# Nanobody substitutions against a putative nitroreductase

The target was a putative NAD(P)H nitroreductase from Micrococcales.

Target sequence: MSEYGGPAYRALRRRRSHSKVTEEAPSREELEAYVAAMASVSDHSRMRPWRIIELRGKDRKKLAKGLAKASGEDRGKYIAKMTRAPLVLVIVVSPGDTRKVPLWEQEAVASGVAHLLGLLLHESGWGSIWKSGTHTRSKAVRKALGVRKPEYLLGWLHVGGIPERDRAEKPRKPLDLSRHLSGPG

Starting nanobody, numbered sequentially along the chain: QVQLQESGGGLVQAGGSLRLSCAASGSIYSILRMGWYRQAPGKEREFVATINSLGIPAYADSVKGRFTISRDNAKNTVYLQMNSLKPEDTAVYYCAVRADLGPTSYYARYYWGQGTQVTVSS

The predicted pose of the binder on its target:
């Protein structure tokens, strides 16, 4: 079979969400390279209305405590969840002037960053999964991470190594293209 | 199939140095990550160092500052420079490569070398 598609196409086709990861994680230096690449993201007036909070070690428990407080559920449950991966990257929307660029457009940029970050991690051989939930936007979670209005969270990526016993190759269910690409009408 | 050829292991006194190398060959479409793992007798295999396609490394805490990983993308070869070696570094060192074998594969896979013995005497 021939070489269809360039590196971006191949990376996108191969990307998977990995909820189970090992204890390896990218270094801060590696993360800085990926975040720097986000300078090229399509962004009105180059506002860069986003930032990433890096959580390692005990810092992952800060997020867990916020989630437990927001939900009223057991803290130990959330600590177990938030410490499964060695690295958690929190996606924050940092709005600029919303009179010039509506908030939904700024959030779209931050969401794009989250997806592209996942793609770069996969391209480099890391597993990741984007998580969120009912309490992602709660006051308790935001305050647990020192995030102040008007900033808010879009969720977080769990990041680590891909397990040796990763699942076997199998095709994805194809899209019904008529539902996802059409002319006007 | 990917074939990994490791070299550079041996016996060295504490405080000494060794350089490991590992060349990947075979039907390889792309190499996503290369790295080194080690296993002492009776212990689980542990992570040592890894390097991504951009040449950016990551290290286990126990080797930071003493070991340096690098790669030569043209030769599909990864190196591990091991300085200030300690008896605790004694292990079989395995080269590992996460590689993509073709455009139709849905997941890249890990490939492992047969290992090279590193023995550090006190």
């Amino acid at each position: 079979m021939s070489e269809y598609g360039g590196p971006a196409y191949r990376a996108l086709r191969r990307r998977r969400s990995h909820s189970k990861v090992t204890e390896e994680a990218p270094s801060r230096e590696e993360l800085e390279a990926y975040v720097a690449a986000m300078a090229s993201v399509s962004d009105h007036s180059r506002m860069r209305p986003w930032r990433i909070i890096e959580l390692r070690g005990k810092d992952r428990k800060k997020l867990a405590k916020g989630l437990a407080k927001a939900s009223g559920e057991d803290r130990g449950k959330y600590i177990a969840k938030m410490t499964r991966a060695p690295l958690v990257l929190v996606i924050v929307v940092s709005p600029g002037d919303t009179r010039k660029v509506p908030l939904w457009e700024q959030e779209a940029v931050a969401s794009g960053v989250a997806h592209l970050l996942g793609l770069l991690l996969h391209e480099s051989g890391w597993g990741s999964i984007w998580k969120s939930g009912t309490h992602t936007r709660s006051k308790a979670v935001r305050k647990a991470l020192g995030v102040r209005k008007p900033e808010y969270l879009l969720g977080w990526l769990h990041v680590g190594g891909i397990p040796e016993r990763d699942r076997a190759e199998k095709p994805r269910k194809p899209l019904d293209l008529s539902r996802h690409l059409s002319g006007p009408g | 199939q990917v074939q990994l050829q490791e070299s550079g292991g041996g016996l060295v006194q504490a405080g000494g140095s060794l350089r490991l190398s590992c060349a990947a060959s075979g039907s390889i479409y792309s190499i996503l990550r290369m790295g080194w793992y080690r296993q002492a007798p009776g212990k689980e295999r542990e992570f040592v160092a890894t390097i991504n396609s951009l040449g950016i490394p990551a290290y286990a805490d126990s080797v930071k500052g003493r070991f340096t990983i690098s790669r030569d993308n043209a030769k599909n070869t990864v190196y591990l420079q091991m300085n200030s070696l300690k008896p605790e570094d004694t292990a079989v060192y395995y080269c590992a490569v996460r590689a993509d074998l073709g455009p139709t594969s849905y997941y890249a896979r890990y490939y492992w070398g047969q290992g090279t013995q590193v023995t550090v005497s006190s």

All structures and outcomes here were computed, and none was confirmed by experiment.

## Round 1: R33I+S105Y+Y107R

With R33I+S105Y+Y107R, predicted recognition of the target deteriorated relative to the starting nanobody. The substitutions removed a positive charge from CDR1, added one to CDR3 and moved an aromatic ring along that loop. Neither design docked reliably, so no contact could explain the decline, and the starting sequence remained the current lead.

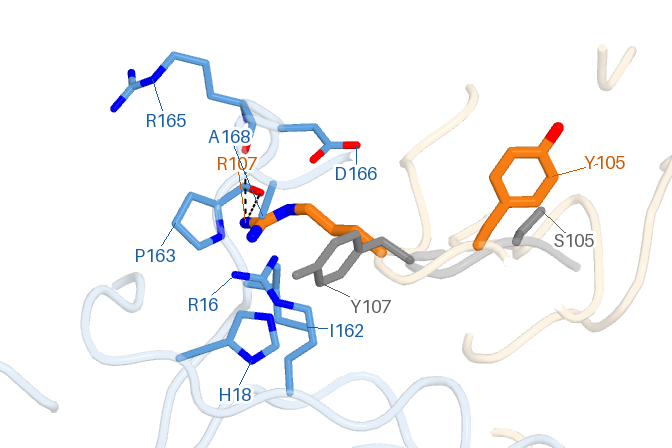
Y107R and S105Y near target Arg16, His18 and Ile162, with old side chains in gray, new ones in orange and target residues in blue. Here and below, any dashes link polar atoms that lie close in one sampled model; some don't hold up in repeat predictions, and the text doesn't count them.

## Round 2: T50L+N52K

Carrying T50L+N52K, the binder formed a weaker predicted interaction than the current lead. Two small polar residues in CDR2 gave way to a hydrophobic leucine and a long, charged lysine. The binder's placement was still uncertain, leaving the cause open, and both substitutions were dropped.

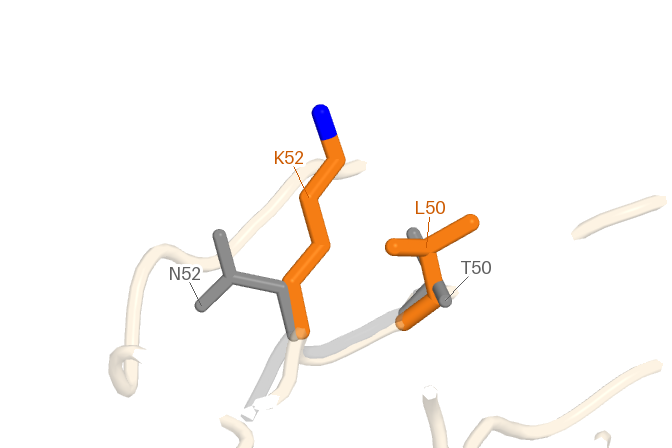
N52K and T50L, with the old binder overlaid on the new pose and no target residue near enough to draw.

## Round 3: Y29E+R33W

Introducing Y29E+R33W decreased the binder's predicted affinity. Together these substitutions made CDR1 more negative and put a bulky indole where a flexible arginine had been. No dependable binding mode emerged to show whether charge or shape mattered, and the lead was unchanged.

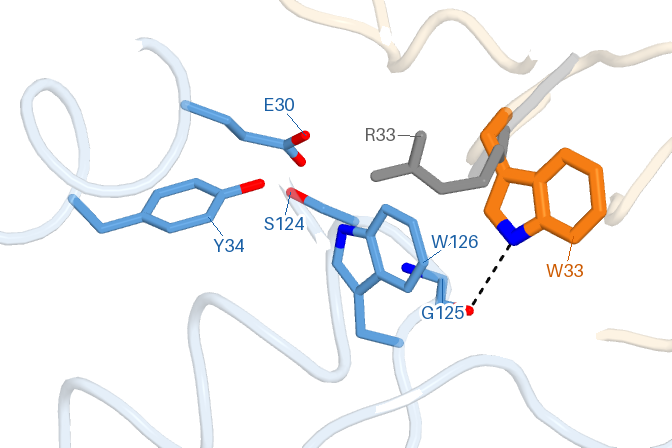
R33W beside target Glu30, Tyr34, Ser124, Gly125 and Trp126.

## Round 4: L32I+N52R+P57T

The binder carrying L32I+N52R+P57T underperformed the current lead in modelled binding. It had a differently branched side chain in CDR1, while CDR2 gained a positive charge and lost a rigid proline. Docking remained too uncertain to interpret, and the set was discarded.

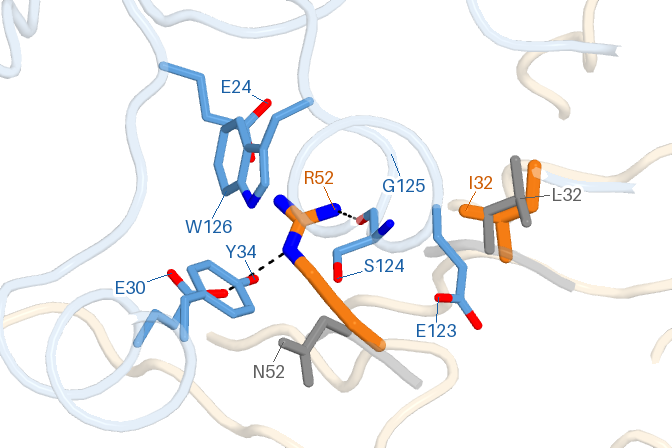
N52R and L32I near target Glu24, Glu30, Tyr34 and Glu123 through Trp126.

## Round 5: R33F+G102Y

Grafting R33F+G102Y onto the current lead loosened its predicted grip. Aromatic rings replaced the CDR1 arginine and a flexible CDR3 glycine, again without producing a trustworthy pose. Every hydrophobic replacement of binder Arg33 had now fared worse, though always alongside other substitutions. The starting sequence stayed in place.

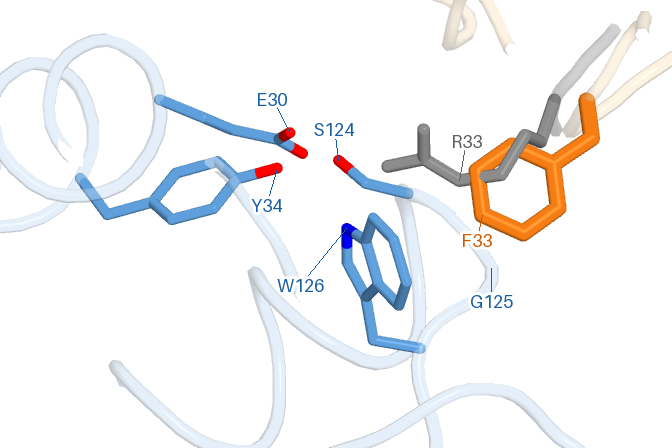
R33F beside target Glu30, Tyr34, Ser124, Gly125 and Trp126.

## Round 6: S105H+Y106E

For the S105H+Y106E variant, binding was predicted to be stronger than the current lead's. A defined pose appeared, in which the backbones of CDR3 residues His105 and Glu106 hydrogen-bonded to target Arg14, on a helix.

Because these bonds used the main chain, the new side chains may have helped indirectly, by shaping the loop or making it more acidic beside a basic patch. Their contributions could not be separated, and the pair became the current lead.

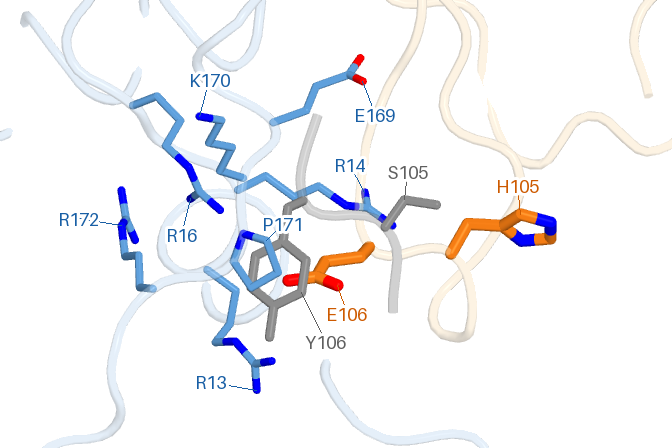
Y106E and S105H near target Arg13, Arg14, Arg16 and Glu169 through Arg172.

## Round 7: R109H

With R109H, predicted recognition continued essentially unaltered. In CDR3, Arg109 had formed a salt bridge with target Glu169, whereas the shorter, mostly neutral histidine found no lasting partner. Binder Tyr107 also stopped resting against Glu169, and binder Tyr110 lost its hydrogen bond to the backbone of target Gly125.

These contacts apparently contributed little on balance here. With nothing gained, the lead kept Arg109.

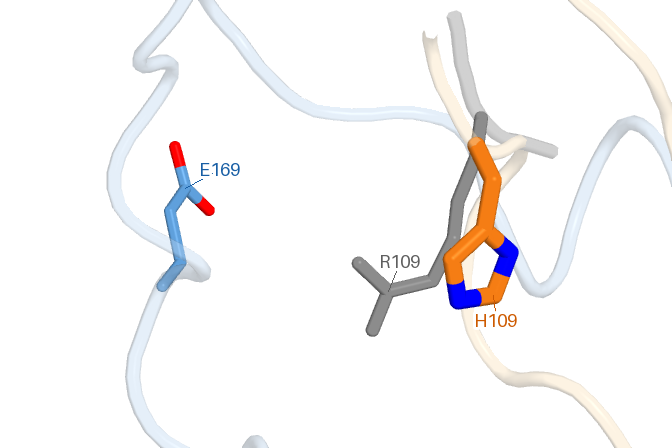
R109H beside target Glu169.

## Round 8: R33K+R109K

Carrying R33K+R109K, the binder formed a far weaker predicted interaction than the current lead. The defined pose vanished even though both charges were conserved. Besides the Arg109 salt bridge, this erased the contacts of binder Arg33, which had paired with target Glu30, hydrogen-bonded to the Ser124 backbone and lain against Trp126.

Lysine lacks arginine's flat guanidinium group, which can donate hydrogen bonds in several directions while stacking on a ring. That made position 33 a plausible culprit, though it was not tested alone. Both substitutions were dropped.

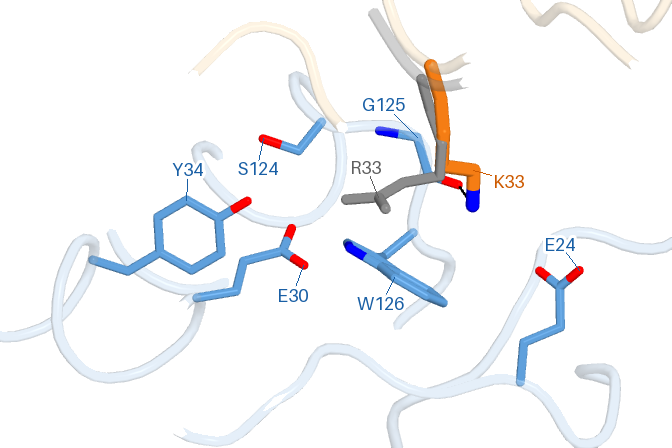
R33K among target Glu24, Glu30, Tyr34, Ser124, Gly125 and Trp126.

## Round 9: D100L

Introducing D100L increased the binder's predicted affinity. In CDR3, Asp100 had formed salt bridges with target Arg10 and Arg14, and leucine instead nestled against Arg14. An arginine has a hydrocarbon stem as well as a charged tip, and covering it may have been worth more than ion pairs that compete with water.

The wider interface shifted too. Binder Leu32 met target Gly125, Arg98 met target Ile162, and the Pro103 backbone hydrogen-bonded to target Arg14. Meanwhile, binder Tyr29 left target Arg10, and Asn52 and Tyr110 lost hydrogen bonds to target Tyr34 and Gly125, respectively. D100L joined the current lead.

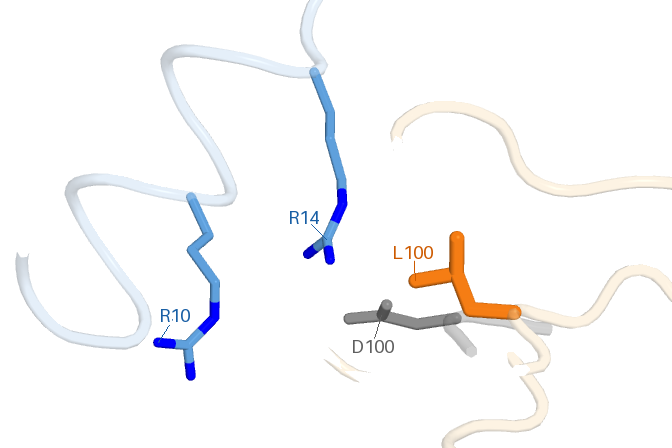
D100L beside target Arg10 and Arg14.

## Round 10: T104D

The binder carrying T104D fell far short of the current lead in modelled binding. In CDR3, Thr104 had only grazed target Glu3 and Arg14, and the aspartate merely brushed target Ser2. Binder Asn52 and Tyr107 gained hydrogen bonds to target Tyr34 and Arg16, respectively.

The new charge had no salt-bridge partner in this pose, which may have been costly, but the contacts did not explain so large a drop. The lead kept Thr104.

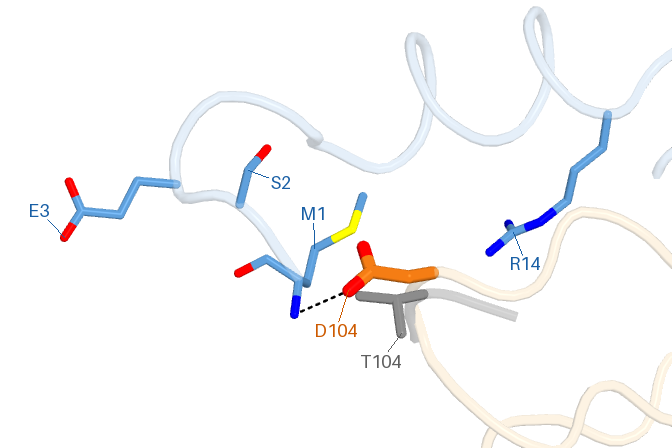
T104D near target Met1, Ser2, Glu3 and Arg14.

## Round 11: Y29R+E106T

Grafting Y29R+E106T onto the current lead greatly loosened its predicted grip. The binder no longer settled into a reliable position. Previously, its Tyr29 had made only glancing contact with target Arg10, and its Glu106 with target Arg13, Arg14 and Arg16.

Both substitutions made the binder more positive beside these arginines, so poorer charge complementarity was a reasonable inference. Neither could be blamed individually, and neither was kept.

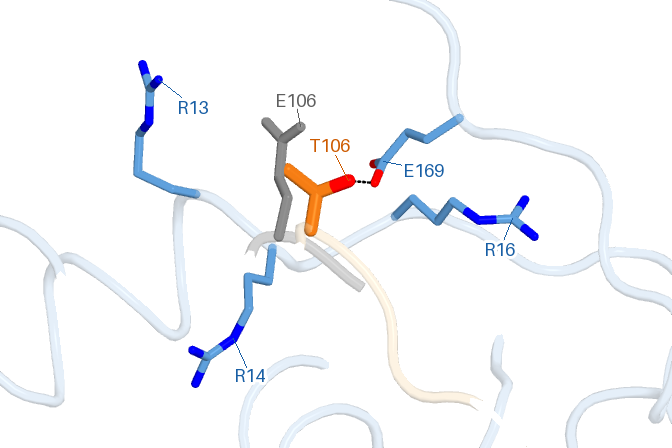
E106T near target Arg13, Arg14, Arg16 and Glu169.

## Round 12: Y107S

For the Y107S variant, binding was expected to be far weaker than the current lead's. CDR3 residue Tyr107 had lain against target Glu169 and hydrogen-bonded to its backbone, and with serine the pose became unreliable.

Serine keeps a hydroxyl but lacks the ring's reach and surface, which may have supported the contact or the loop's own shape. Tyr107 stayed.

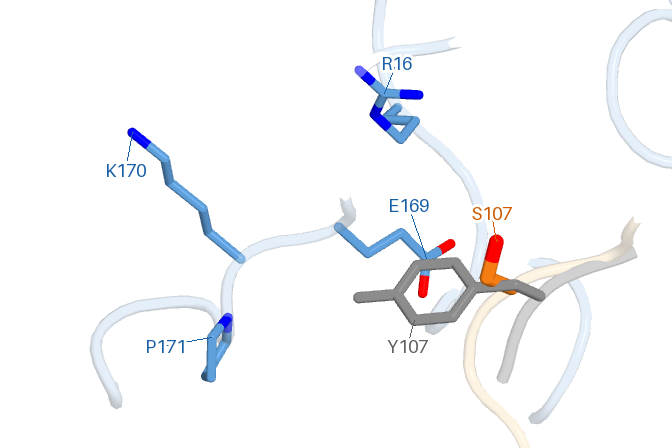
Y107S near target Arg16, Glu169, Lys170 and Pro171.

## Round 13: R109T

With R109T, predicted recognition deteriorated sharply. The salt bridge from binder Arg109 to target Glu169 disappeared, along with any dependable pose.

The bridge alone was an incomplete explanation, since histidine had given it up harmlessly in round 7. The short, beta-branched threonine may have suited the loop poorly, or this newer lead may have relied more on the arginine. The substitution was rejected.

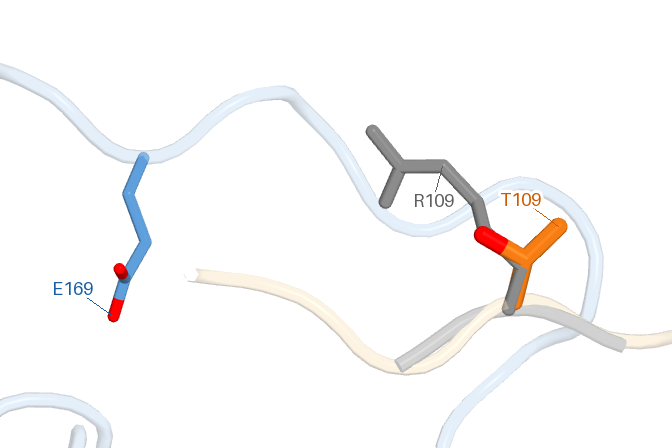
R109T beside target Glu169.

## Round 14: R98L+T104D+A108F

Carrying R98L+T104D+A108F, the binder formed a stronger predicted interaction than the current lead. All three positions lay in CDR3. Ala108 had scarcely reached target Glu169, but Phe108 settled against target Arg14, His122, Glu123, Gly125 and Ile162. Position 98 exchanged contact with target Ile162 for Gly125, and Asp104 formed a salt bridge with target Arg10.

Binder Leu32, Pro103 and Tyr107 gained contacts with target Ser124, Arg10 and Arg16, respectively, while the Tyr107 hydrogen bond and Arg109 salt bridge to target Glu169 were lost.

T104D had been very harmful alone, so its neighbours may have repositioned the loop to give it a partner. The phenylalanine's broad contact also looked helpful, but no variant isolated it. All three substitutions entered the current lead.

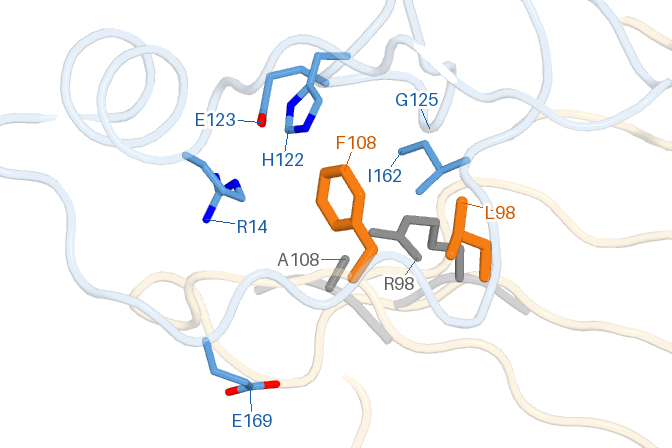
A108F and R98L near target Arg14, His122, Glu123, Gly125, Ile162 and Glu169.

## Round 15: L32V+H105D+R109H

Introducing L32V+H105D+R109H increased the binder's predicted affinity. In CDR1, Val32 preserved leucine's contact with target Ser124, which binder Arg33 now also leaned on. In CDR3, Asp105 kept the backbone hydrogen bond to target Arg14, and position 109 had no persistent partner before or after. Binder Tyr107 moved off target Arg16, and Phe108 off target Glu123.

These modest shifts did not clearly explain the gain. Adding an acid and removing an arginine may have suited the target's basic helix. The three substitutions were carried forward together.

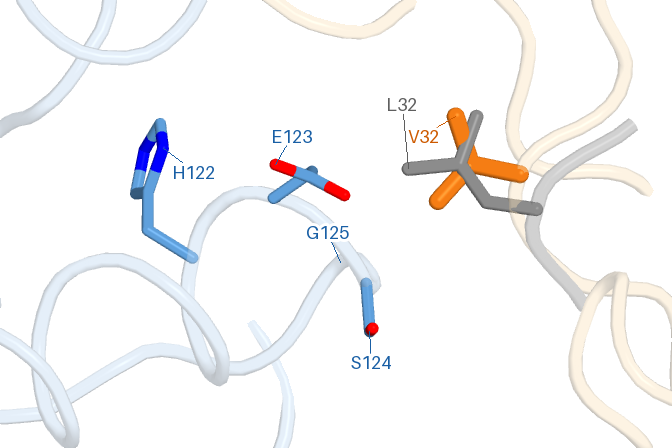
L32V beside target His122, Glu123, Ser124 and Gly125.

## Round 16: L98E+L100V

The binder carrying L98E+L100V greatly underperformed the current lead in modelled binding. In CDR3, Leu98 had sat against target Gly125, whereas glutamate only skimmed Gly125 and Ile162. Val100 still touched target Arg14, and binder Glu106 gained a salt bridge with target Arg16.

A carboxylate may have been unwelcome beside a glycine and an isoleucine, or valine may have covered Arg14 less well. The effects could not be separated, and the lead kept both leucines.

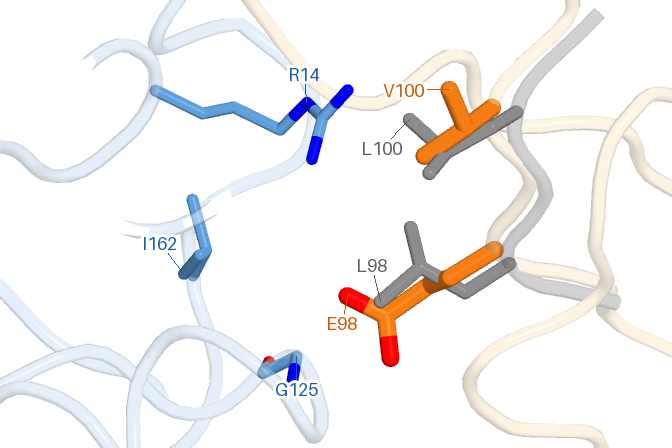
L98E and L100V near target Arg14, Gly125 and Ile162.

## What the target wants from a binder

The best design came from round 15 and differed from the start by L32V+R98L+D100L+T104D+S105D+Y106E+A108F+R109H. It had a confidently modelled interface and far better predicted binding than the starting nanobody.

Final sequence: QVQLQESGGGLVQAGGSLRLSCAASGSIYSIVRMGWYRQAPGKEREFVATINSLGIPAYADSVKGRFTISRDNAKNTVYLQMNSLKPEDTAVYYCAVLALLGPDDEYFHYYWGQGTQVTVSS

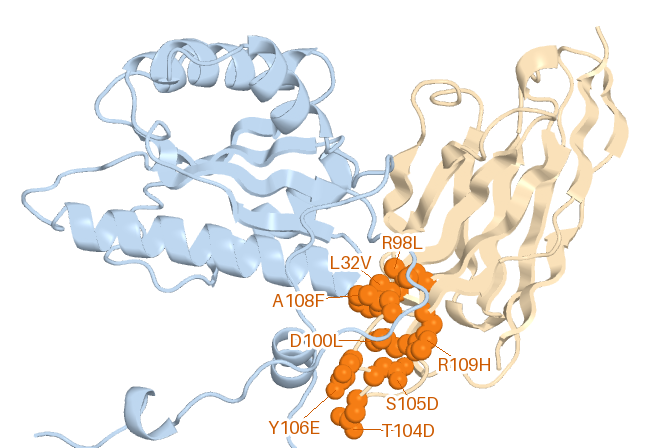
The whole final complex, with the target in pale blue, the binder in pale orange and side chains that differ from the start as orange spheres.

At the helix bearing target Arg10 and Arg14, the predictions favored a mix of hydrophobic and acidic CDR3 residues. Leu100 and Phe108 lay against Arg14, and the backbones of Pro103 and Asp105 hydrogen-bonded to it. Pro103 also touched Arg10, which paired with Asp104.

Around target His122 through Trp126 and Ile162, they favored nonpolar side chains at binder positions 32, 98 and 108. They also favored keeping Arg33, which bonded to the target's Ser124 and Gly125 backbones and rested on Trp126.

Unchanged residues completed the interface. In CDR2, Thr50 met target Trp126, Asn52 hydrogen-bonded to target Glu30, and Ile56 through Ala58 lined target Ser27, Glu29 and Glu30. Framework residues Tyr37 and Phe47 held target Glu23 and Glu24, while Tyr110 and Trp112 engaged target Ile162 and Glu164. These contacts suggested keeping aromatic and hydrogen-bonding groups there, although none of these positions was tested alone.

The predictions argued against serine at binder position 107, threonine at 109 and an unpartnered aspartate at 104. Combinations that replaced Arg33 or Asn52, added positive charge facing the target's arginines, or put glutamate at 98 with valine at 100 also fared worse. Salt bridges alone were a poor guide, since the best design had given up those made by Asp100 and Arg109.